Client: I want to learn what makes a nanobody better against this target: nucleoid-associated protein FBFL15_1705 from *Flavobacterium branchiophilum*. The sequence may be only one domain of it.
Target: MDLMGMMGKLRDTQQKMEDTKKRLDQVLIDQKSSDGFLKVSVTANGSINSLTIAEALMEDKDQLEDYLILTINKALAEAKKVNQAEMDAVTKIDMPMMPGMEDLFK
Starting nanobody: QVQLQESGGGLVQAGGSLRLSCTVSGRTDSIKYMGWFRQAAGKGREFVAAMSWSGDITYHTDSVKGRFTISKDSAKNTMYLQMNSLKPEDTAVYYCAHAGRLLGLVQGSGIDNWGQGTQVTVSS

Here is the predicted structure of the unmutated complex.
Amino acid sequence: MDLMGMMGKLRDTQQKMEDTKKRLDQVLIDQKSSDGFLKVSVTANGSINSLTIAEALMEDKDQLEDYLILTINKALAEAKKVNQAEMDAVTKIDMPMMPGMEDLFK
Amino acid sequence: QVQLQESGGGLVQAGGSLRLSCTVSGRTDSIKYMGWFRQAAGKGREFVAAMSWSGDITYHTDSVKGRFTISKDSAKNTMYLQMNSLKPEDTAVYYCAHAGRLLGLVQGSGIDNWGQGTQVTVSS
Repeated sequence: MDLMGMMGKLRDTQQKMEDTKKRLDQVLIDQKSSDGFLKVSVTANGSINSLTIAEALMEDKDQLEDYLILTINKALAEAKKVNQAEMDAVTKIDMPMMPGMEDLFK
Repeated sequence: QVQLQESGGGLVQAGGSLRLSCTVSGRTDSIKYMGWFRQAAGKGREFVAAMSWSGDITYHTDSVKGRFTISKDSAKNTMYLQMNSLKPEDTAVYYCAHAGRLLGLVQGSGIDNWGQGTQVTVSS
């Protein structure tokens, strides 16, 4: 593969990464507390999509705050894993295997 | 004050099961949340599972979800950790602890008291 072919593949890969980022706004990650009292949905880009809070959690403000922090952070961590896996798949499939090229996509 | 004493640790083969106990004494009516932590050699103390002492709330870290179950026997003032499908990476000193907030247990901050620990060793 010559230099011009490699530059074209790099440009195509960058475009596919941008398209993937846009698609990931439509990918939802759902998490709930172990008792089901709190449900959280986030996008694979880390935006909170929805929260559902059981009435039982509304009676203790400290407990509600703790549930929110724990469940939202868990959802965001999973979203980050999904995001990374999807972006890595784009670079692995489309890139020739040369040292250092994967680092261009972070 | 609250005193915590773990027991039930030991040597077990991979795939085996073990049940840890944490006996609670002293001012047990002041306890809000109880939990289990573990510390592998050369590593920091890691949250495993938590429960409310007077309610039905439980919370497990992802690495043990489905394999470990936290429970209590209120008549005996004892918390349990049932550990199934044990793996060598579960080898650690296991500690019980209590806190006033669930978040404090999960993050390892705001712990009111710790037990002395019990060793769990899982051989391959």
How does the starting design sit?

Consultant: Everything here, poses and outcomes alike, is a structure model's prediction; no experiment has checked any of it. Numbers run sequentially along each chain.

In the modelled complex, the second and third binding loops cover a helical stretch of the target, roughly Asp62 to Lys74, and the loop around Ser34. In the third loop, the binder's Arg101 forms salt bridges with target Asp62, Glu65 and Asp66. Leu102 and Leu103 bond to Asp66 through their backbones, while their side chains lie against Tyr67, Ile69 and Leu70. Val106 also meets Leu70. In the second loop, Ile57 rests on Gln63 and Tyr67, Thr58 makes a backbone hydrogen bond to Ser34, and Tyr59 covers Leu70. At the edges, the binder's Tyr33 hydrogen-bonds to Gln63 and its Asp62 pairs with target Lys74. This design is the first baseline, and a variant replaces it only if predicted to do better.

Client: Step one combines tyrosine 59 to methionine, arginine 101 to tyrosine and valine 106 to leucine. Tyr59 and Val106 touch Leu70; Arg101 pairs with the three acids. How does this look for predicted binding?

Consultant: Poor; binding is predicted to deteriorate, so the baseline stays. The model finds no reliable placement for the variant, so its new contacts can't be read. A likely contributor is the lost positive charge at 101, facing Asp62, Glu65 and Asp66, though three mutations changed together.

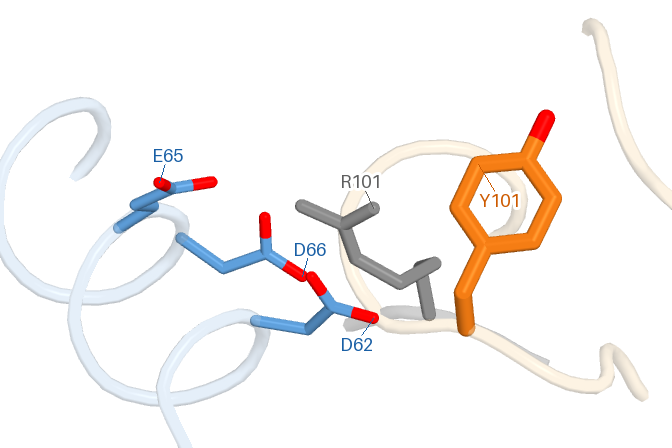
Arginine 101 to tyrosine, near target Asp62, Glu65 and Asp66, laid onto the earlier pose; old side chain gray, new one orange, target residues blue. Throughout, dashed lines are the polar contacts of just the one model drawn; some don't hold up in repeat predictions, and the text doesn't count them.

Client: Next, tyrosine 33 to aspartate with isoleucine 57 to alanine. Tyr33 hydrogen-bonds to Gln63, and Ile57 rests on Gln63 and Tyr67. Any predicted binding benefit?

Consultant: None. The pair is a predicted liability, and the baseline holds. Again no trustworthy pose emerges. Alanine's small side chain probably covers less of Gln63 and Tyr67, but the share owed to Asp33 is unknown.

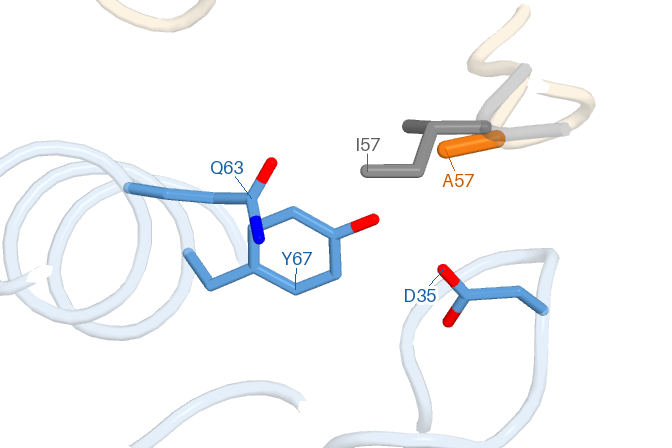
Isoleucine 57 to alanine, near target Asp35, Gln63 and Tyr67, laid onto the earlier pose.

Client: Now serine 54 to asparagine, leucine 102 to proline and glycine 104 to alanine. Only Leu102 has steady contacts: a backbone hydrogen bond to Asp66, and packing on Tyr67 and Leu70. Does this variant still hold onto the target as well as before?

Consultant: No, it is predicted to hold on less well, and the baseline is kept. The variant's position is too uncertain to list contacts. Proline is the plausible suspect, since it stiffens the backbone and lacks the N–H group other residues can use for hydrogen bonding.

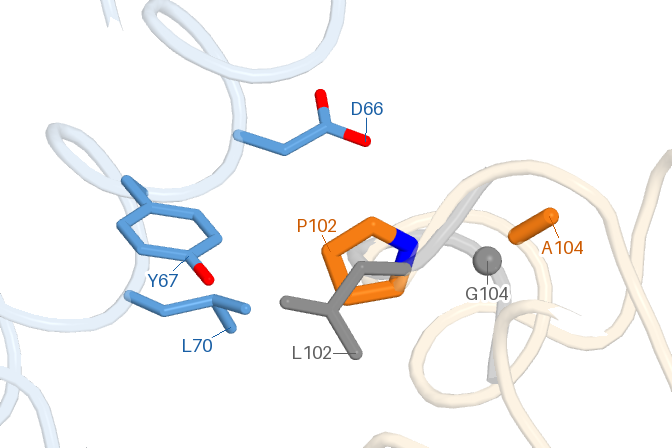
Leucine 102 to proline and glycine 104 to alanine, with target Asp66, Tyr67 and Leu70.

Client: Consider tyrosine 59 to tryptophan plus leucine 103 to isoleucine. Tyr59 lies on Leu70; Leu103 makes a backbone bond to Asp66 and packs on Asp66, Ile69 and Leu70. Do they raise, lower or preserve predicted binding?

Consultant: They raise it, by a large predicted margin, and this variant becomes the baseline. Trp59 now reaches Ser33, Ser34 and Tyr67 as well as Leu70, while Ile103 keeps the contacts Leu103 had. Elsewhere, the side chains of binder Lys65 and Arg101 hydrogen-bond to the backbones of Ser34 and Asp62, and Gln107 meets Leu70. Tryptophan's larger aromatic surface may explain much of the gain, but the two mutations weren't separated.

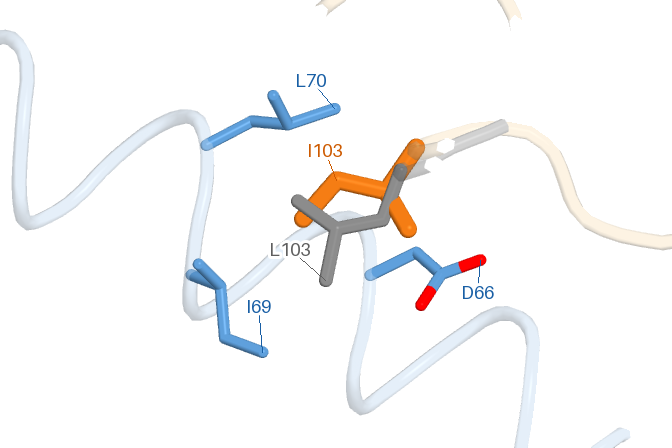
Leucine 103 to isoleucine, with target Asp66, Ile69 and Leu70.

Client: The next step takes tryptophan 59 back to tyrosine and isoleucine 103 back to leucine, and adds isoleucine 57 to phenylalanine. The old residues are Trp59 on Ser33, Ser34, Tyr67 and Leu70; Ile103 on Asp66, Ile69 and Leu70; and Ile57 on Gln63 and Tyr67. Is the variant worse than the baseline at predicted binding?

Consultant: No, it is predicted to be about equivalent, so the baseline doesn't change. The pose shifts. Phe57 touches Ser33, Asp35 and Tyr67, Tyr59 keeps only Leu70, and Leu103 matches Ile103's contacts. The side-chain bonds from Lys65 and Arg101 to the target backbone disappear, while Arg101 regains its salt bridge with Asp62. Phe57's broad ring may be making up for the smaller residue at 59.

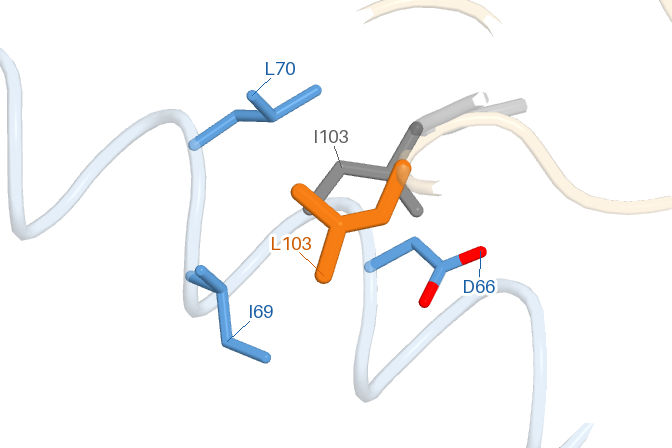
Isoleucine 103 to leucine, with target Asp66, Ile69 and Leu70.

Client: How do arginine 101 to histidine, isoleucine 103 to lysine and valine 106 to methionine look for predicted binding? Arg101 bonds to Asp62's backbone and pairs with Glu65 and Asp66, Ile103 sits on Asp66, Ile69 and Leu70, and Val106 on Leu70.

Consultant: Very poor: binding is predicted to deteriorate greatly. The baseline remains, and the model can't place the variant dependably. Histidine is mostly uncharged at neutral pH, and Lys103 would set a charge against oily Ile69 and Leu70; either could hurt.

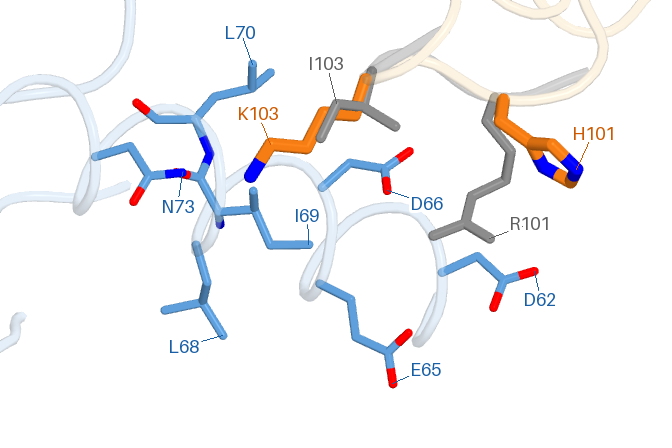
Arginine 101 to histidine and isoleucine 103 to lysine, near target Asp62, Glu65, Asp66, Ile69 and Leu70, laid onto the earlier pose.

Client: Any predicted benefit from tyrosine 33 to arginine, isoleucine 103 to leucine and glutamine 107 to glycine? Tyr33 bonds to Gln63, Ile103 covers Asp66, Ile69 and Leu70, and Gln107 touches Leu70.

Consultant: None; it's a severe predicted liability, and the baseline stands. With no dependable pose, the contacts don't explain why. Leu103 was tolerated in the earlier reversal, so positions 33 and 107 draw more suspicion.

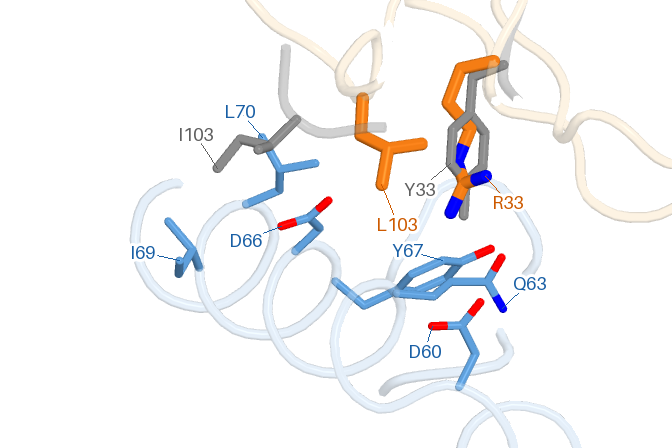
Isoleucine 103 to leucine and tyrosine 33 to arginine, near target Asp60, Gln63, Asp66, Tyr67, Ile69 and Leu70, laid onto the earlier pose.

Client: Take isoleucine 103 to asparagine with glutamine 107 to tryptophan. Ile103 bonds to Asp66 and packs on Ile69 and Leu70; Gln107 also meets Leu70. Does the variant still hold on as well, by prediction?

Consultant: No, it is predicted to hold on far less well, leaving the baseline in place. Its pose is unresolved. Asparagine is polar where isoleucine met nonpolar Ile69 and Leu70, a likely mismatch, though bulky Trp107 may contribute.

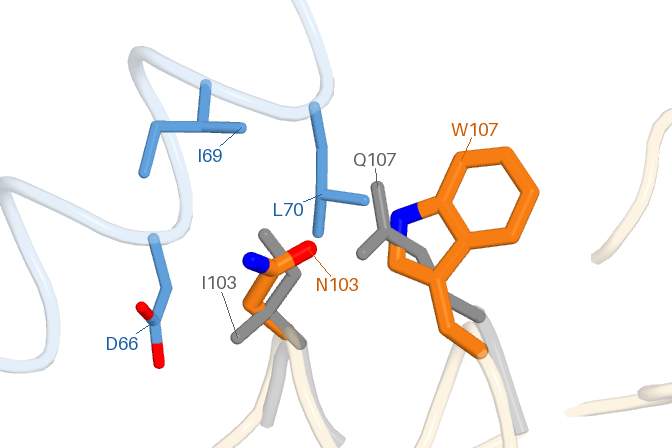
Isoleucine 103 to asparagine and glutamine 107 to tryptophan, with target Asp66, Ile69 and Leu70.

Client: Consider isoleucine 57 to leucine, leucine 102 to isoleucine and isoleucine 103 to phenylalanine. Ile57 rests on Gln63 and Tyr67, Leu102 on Tyr67 and Leu70, and Ile103 on Asp66, Ile69 and Leu70. Is predicted binding raised, lowered or preserved?

Consultant: Lowered, by a large predicted margin; the baseline is unchanged. The model settles on no clear arrangement. All three replacements are nonpolar, so lost oiliness isn't the answer. Side-chain shape may matter, but the contacts don't show which change hurts.

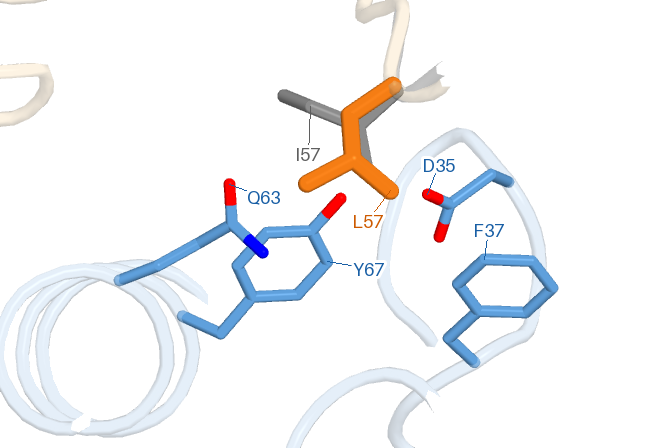
Isoleucine 57 to leucine, near target Asp35, Phe37, Gln63 and Tyr67, laid onto the earlier pose.

Client: Isoleucine 57 to leucine again, now with arginine 101 to phenylalanine. Ile57 lies on Gln63 and Tyr67; Arg101 engages Asp62, Glu65 and Asp66. Is this variant worse than the baseline at predicted binding?

Consultant: Yes, far worse by prediction, so the baseline carries on. No firm pose is available. Phenylalanine can't replace arginine's charge beside three acids, which is a reasonable explanation, although Leu57 is also present.

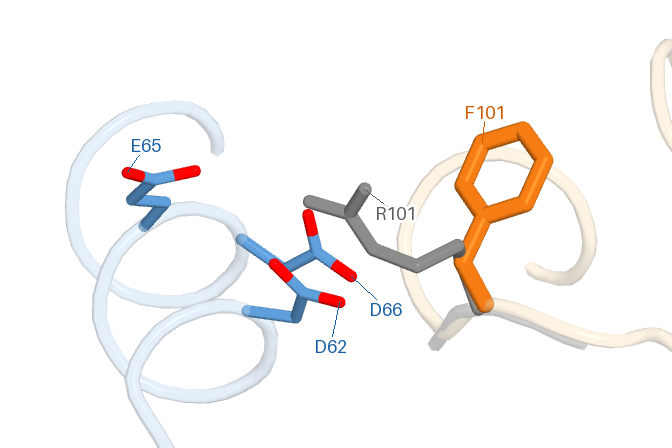
Arginine 101 to phenylalanine, near target Asp62, Glu65 and Asp66, laid onto the earlier pose.

Client: How does leucine 102 to arginine with isoleucine 103 to leucine look for predicted binding? Both old residues make backbone bonds to Asp66; Leu102 packs on Tyr67 and Leu70, Ile103 on Asp66, Ile69 and Leu70.

Consultant: Very poor, with a large predicted loss. The baseline survives, and the variant's contacts are unreadable. Arg102 probably suits its largely nonpolar surroundings badly; Leu103 has been tolerated elsewhere.

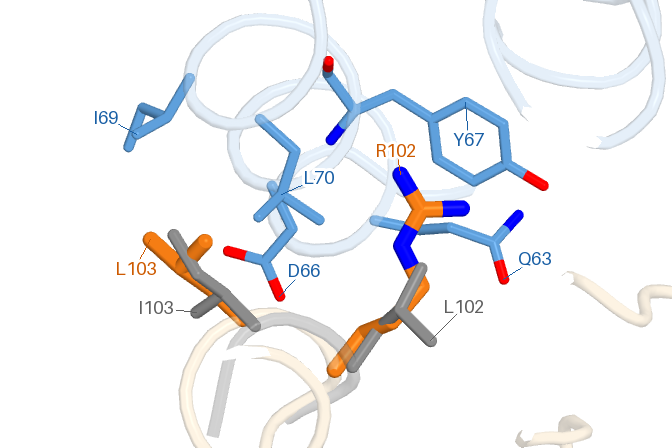
Leucine 102 to arginine and isoleucine 103 to leucine, near target Gln63, Asp66, Tyr67, Ile69 and Leu70, laid onto the earlier pose.

Client: Any predicted benefit from isoleucine 57 to arginine and glutamine 107 to tyrosine? Ile57 touches Gln63 and Tyr67, and Gln107 touches Leu70.

Consultant: No real benefit, no real harm: predicted binding is about the same, and the baseline stays. Arg57 packs on Phe37, Gln63 and Tyr67, and its side chain hydrogen-bonds to Gln63 and to Ala56's backbone. Tyr107 keeps Leu70 and adds a hydrogen bond to Asn73. Arg101 gains a salt bridge with Asp62, but its bond to that residue's backbone goes, as does Lys65's to Ser34. The gains and losses may simply offset.

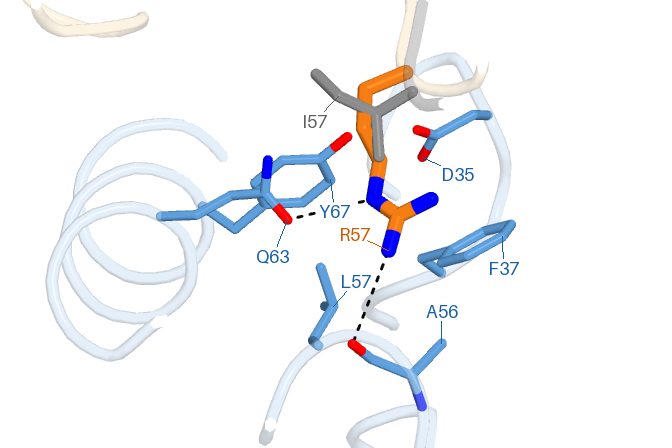
Isoleucine 57 to arginine, with target Asp35, Phe37, Ala56, Leu57, Gln63 and Tyr67.

Client: Next, arginine 101 to histidine, isoleucine 103 to methionine and valine 106 to phenylalanine. Arg101 faces the acids, Ile103 covers Asp66, Ile69 and Leu70, and Val106 meets Leu70. Does the variant hold on as well, by prediction?

Consultant: No, it is predicted to hold on much less well, and the baseline is retained. The pose is again unreliable. Weakened charge at 101 is the simplest explanation, but Met103 and Phe106 can't be cleared.

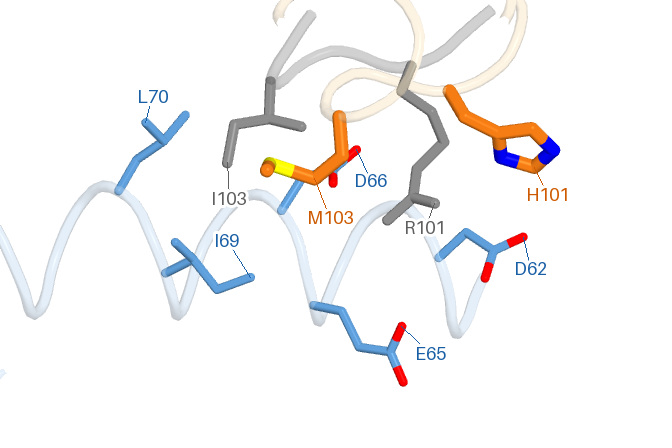
Isoleucine 103 to methionine and arginine 101 to histidine, with target Asp62, Glu65, Asp66, Ile69 and Leu70.

Client: Consider leucine 102 to proline, isoleucine 103 to leucine and glycine 108 to leucine. Leu102 and Ile103 bond to Asp66 through their backbones and pack on Tyr67, Ile69 and Leu70 between them; Gly108 has no steady contact. Is predicted binding raised, lowered or preserved?

Consultant: Lowered, and by a lot in the prediction. The baseline doesn't move, and no credible pose appears. Pro102 may disturb the backbone bonding to Asp66, as suspected before, though Leu108 is an untested alternative.

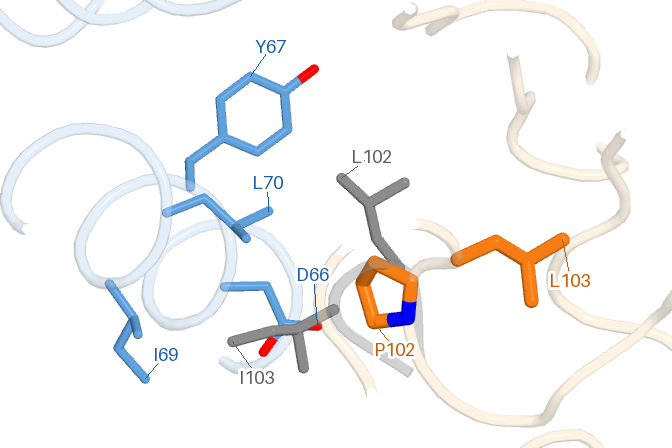
Leucine 102 to proline and isoleucine 103 to leucine, near target Asp66, Tyr67, Ile69 and Leu70, laid onto the earlier pose.

Client: Is a variant with isoleucine 57 to phenylalanine and isoleucine 103 to valine worse than the baseline at predicted binding? Ile57 contacts Gln63 and Tyr67; Ile103 contacts Asp66, Ile69 and Leu70.

Consultant: No, it is predicted to be roughly equivalent, so the baseline stays. Phe57 spreads over Phe37, Ala56, Leu57, Gln63 and Tyr67, and Val103 keeps all of Ile103's contacts. Thr58 gains a backbone bond to Asp35 and His60 touches Ser34, but the Lys65 and Arg101 bonds to the target backbone are lost. That loss may cancel the wider aromatic contact.

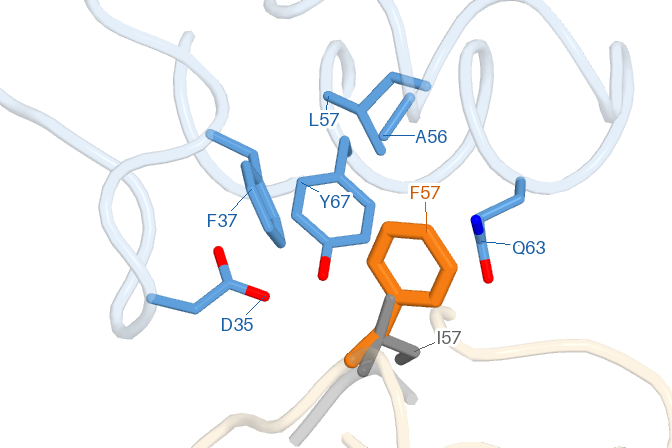
Isoleucine 57 to phenylalanine, with target Asp35, Phe37, Ala56, Leu57, Gln63 and Tyr67.

Client: How do tyrosine 33 to methionine, isoleucine 57 to serine and isoleucine 103 to valine look for predicted binding? Tyr33 bonds to Gln63, Ile57 packs on Gln63 and Tyr67, and Ile103 on Asp66, Ile69 and Leu70.

Consultant: Poor; binding is predicted to deteriorate, and the baseline remains. Met33 only grazes Gln63. Ser57 hydrogen-bonds to Gln63 and still touches Tyr67, while Val103 loses nothing. Arg101 gains a salt bridge with Asp62, and Leu102 touches Asp66. Against that, Trp59 leaves Ser34, Gln107 leaves Leu70, and Lys65 loses its bond to Ser34. Serine's small side chain may give too little cover, with Met33 a possible accomplice.

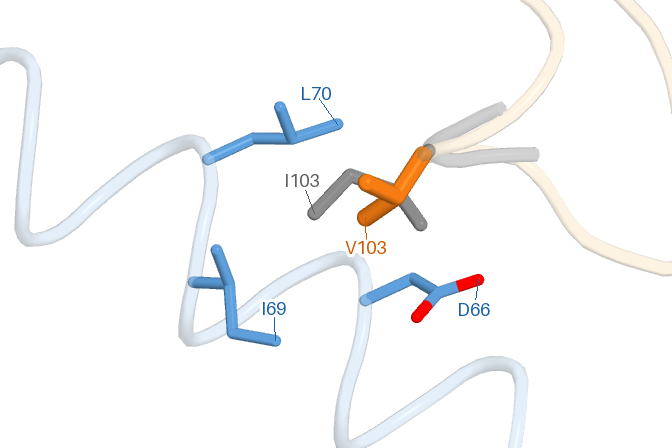
Isoleucine 103 to valine, with target Asp66, Ile69 and Leu70.

Client: Any predicted benefit from isoleucine 57 to phenylalanine, threonine 58 to tyrosine and leucine 102 to methionine? Ile57 rests on Gln63 and Tyr67, Thr58 lightly brushes Ser34, Asp35 and Tyr67, and Leu102 bonds to Asp66 and packs on Tyr67 and Leu70.

Consultant: Yes, a plain predicted benefit, and this variant becomes the baseline. Phe57 again covers Phe37, Ala56, Leu57, Gln63 and Tyr67. Tyr58 packs on Ser34 and Asp35, with a backbone bond to Asp35. Met102 keeps Asp66 and Tyr67 but not Leu70, and Trp59 adds Thr71. Arg101 loses its Glu65 salt bridge and its bond to Asp62's backbone; Lys65 loses Ser34. Tyr58's larger surface may tip the balance, since Phe57 gave no clear gain in earlier combinations, but Met102 came along too.

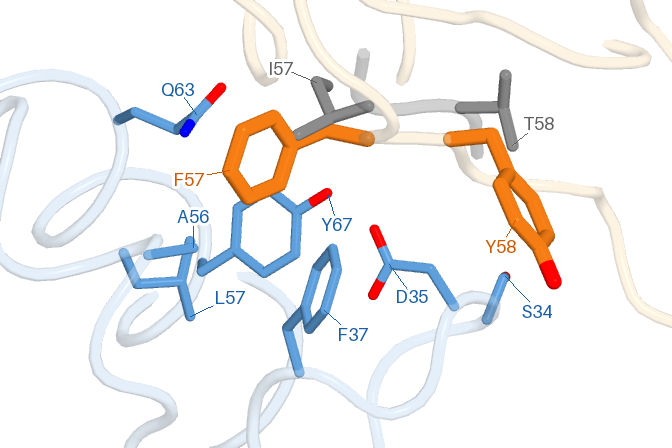
Isoleucine 57 to phenylalanine and threonine 58 to tyrosine, with target Ser34, Asp35, Phe37, Ala56, Leu57, Gln63 and Tyr67.

Client: Then tyrosine 33 to serine, aspartate 56 to proline and glutamine 107 to aspartate. Tyr33 bonds to Gln63, Asp56 scarcely meets Asp35 and Phe37, and Gln107 touches Leu70. Does this variant still hold on as well, by prediction?

Consultant: Yes, and it is predicted to hold on better, so it becomes the baseline. Pro56 packs on Phe37, whereas Ser33 and Asp107 have no steady contact. Tyr58 gains a backbone bond to Tyr67, and Arg101 regains salt bridges with Asp62 and Glu65. Proline's nonpolar surface suits Phe37, a plausible part of the gain, but the three mutations remain unseparated.

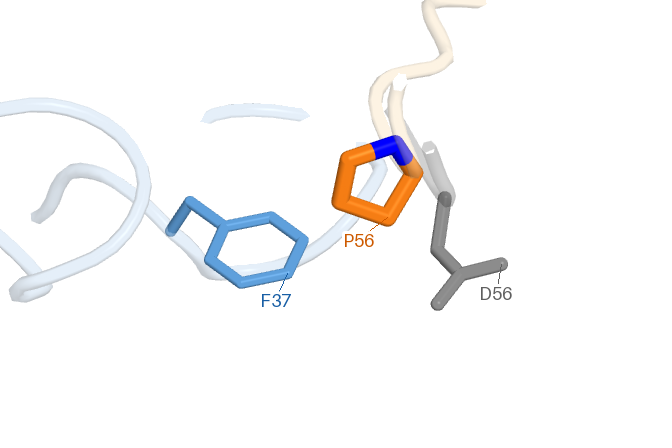
Aspartate 56 to proline, with target Phe37.

Client: Which design finishes as the overall best?

Consultant: That last variant, predicted to bind far better than the starting design.
Final nanobody: QVQLQESGGGLVQAGGSLRLSCTVSGRTDSIKSMGWFRQAAGKGREFVAAMSWSGPFYWHTDSVKGRFTISKDSAKNTMYLQMNSLKPEDTAVYYCAHAGRMIGLVDGSGIDNWGQGTQVTVSS

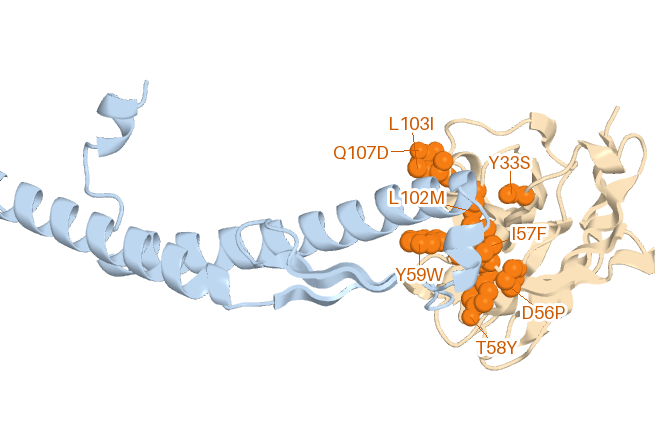
The whole final complex, target pale blue and binder pale orange, with side chains that differ from the start as orange spheres.

Client: So what does this target want from a binder?

Consultant: The predictions favor a positive charge facing the acids and a broad nonpolar surface beside it. At 101, keep arginine for Asp62, Glu65 and Asp66: tyrosine, phenylalanine and histidine appear only in losing steps, though always with other mutations.

At 103, a compact nonpolar side chain fits Ile69 and Leu70. Isoleucine, valine and leucine all keep those contacts; lysine, asparagine, phenylalanine and methionine occur only in predicted losses. At 102, leucine or methionine is favored, while proline, arginine and isoleucine are best avoided. Valine is the safe choice at 106, where leucine, methionine and phenylalanine all came with losses, never tested alone.

In the second loop, aromatic residues do well: phenylalanine at 57 over Phe37 and Tyr67, tyrosine at 58 by Ser34 and Asp35, and tryptophan at 59 over Tyr67 and Leu70. Arginine at 57 was tolerated; alanine, serine and leucine there came with losses. Proline at 56 adds contact with Phe37. The binder's Asp62, paired with target Lys74, was never varied, so keeping it is sensible.

Positions 33 and 107 need no direct contact in the final model, yet they aren't free choices, because several replacements there accompanied losses. Most mutations arrived in groups, so treat these as predicted preferences, and test single changes before relying on any one of them.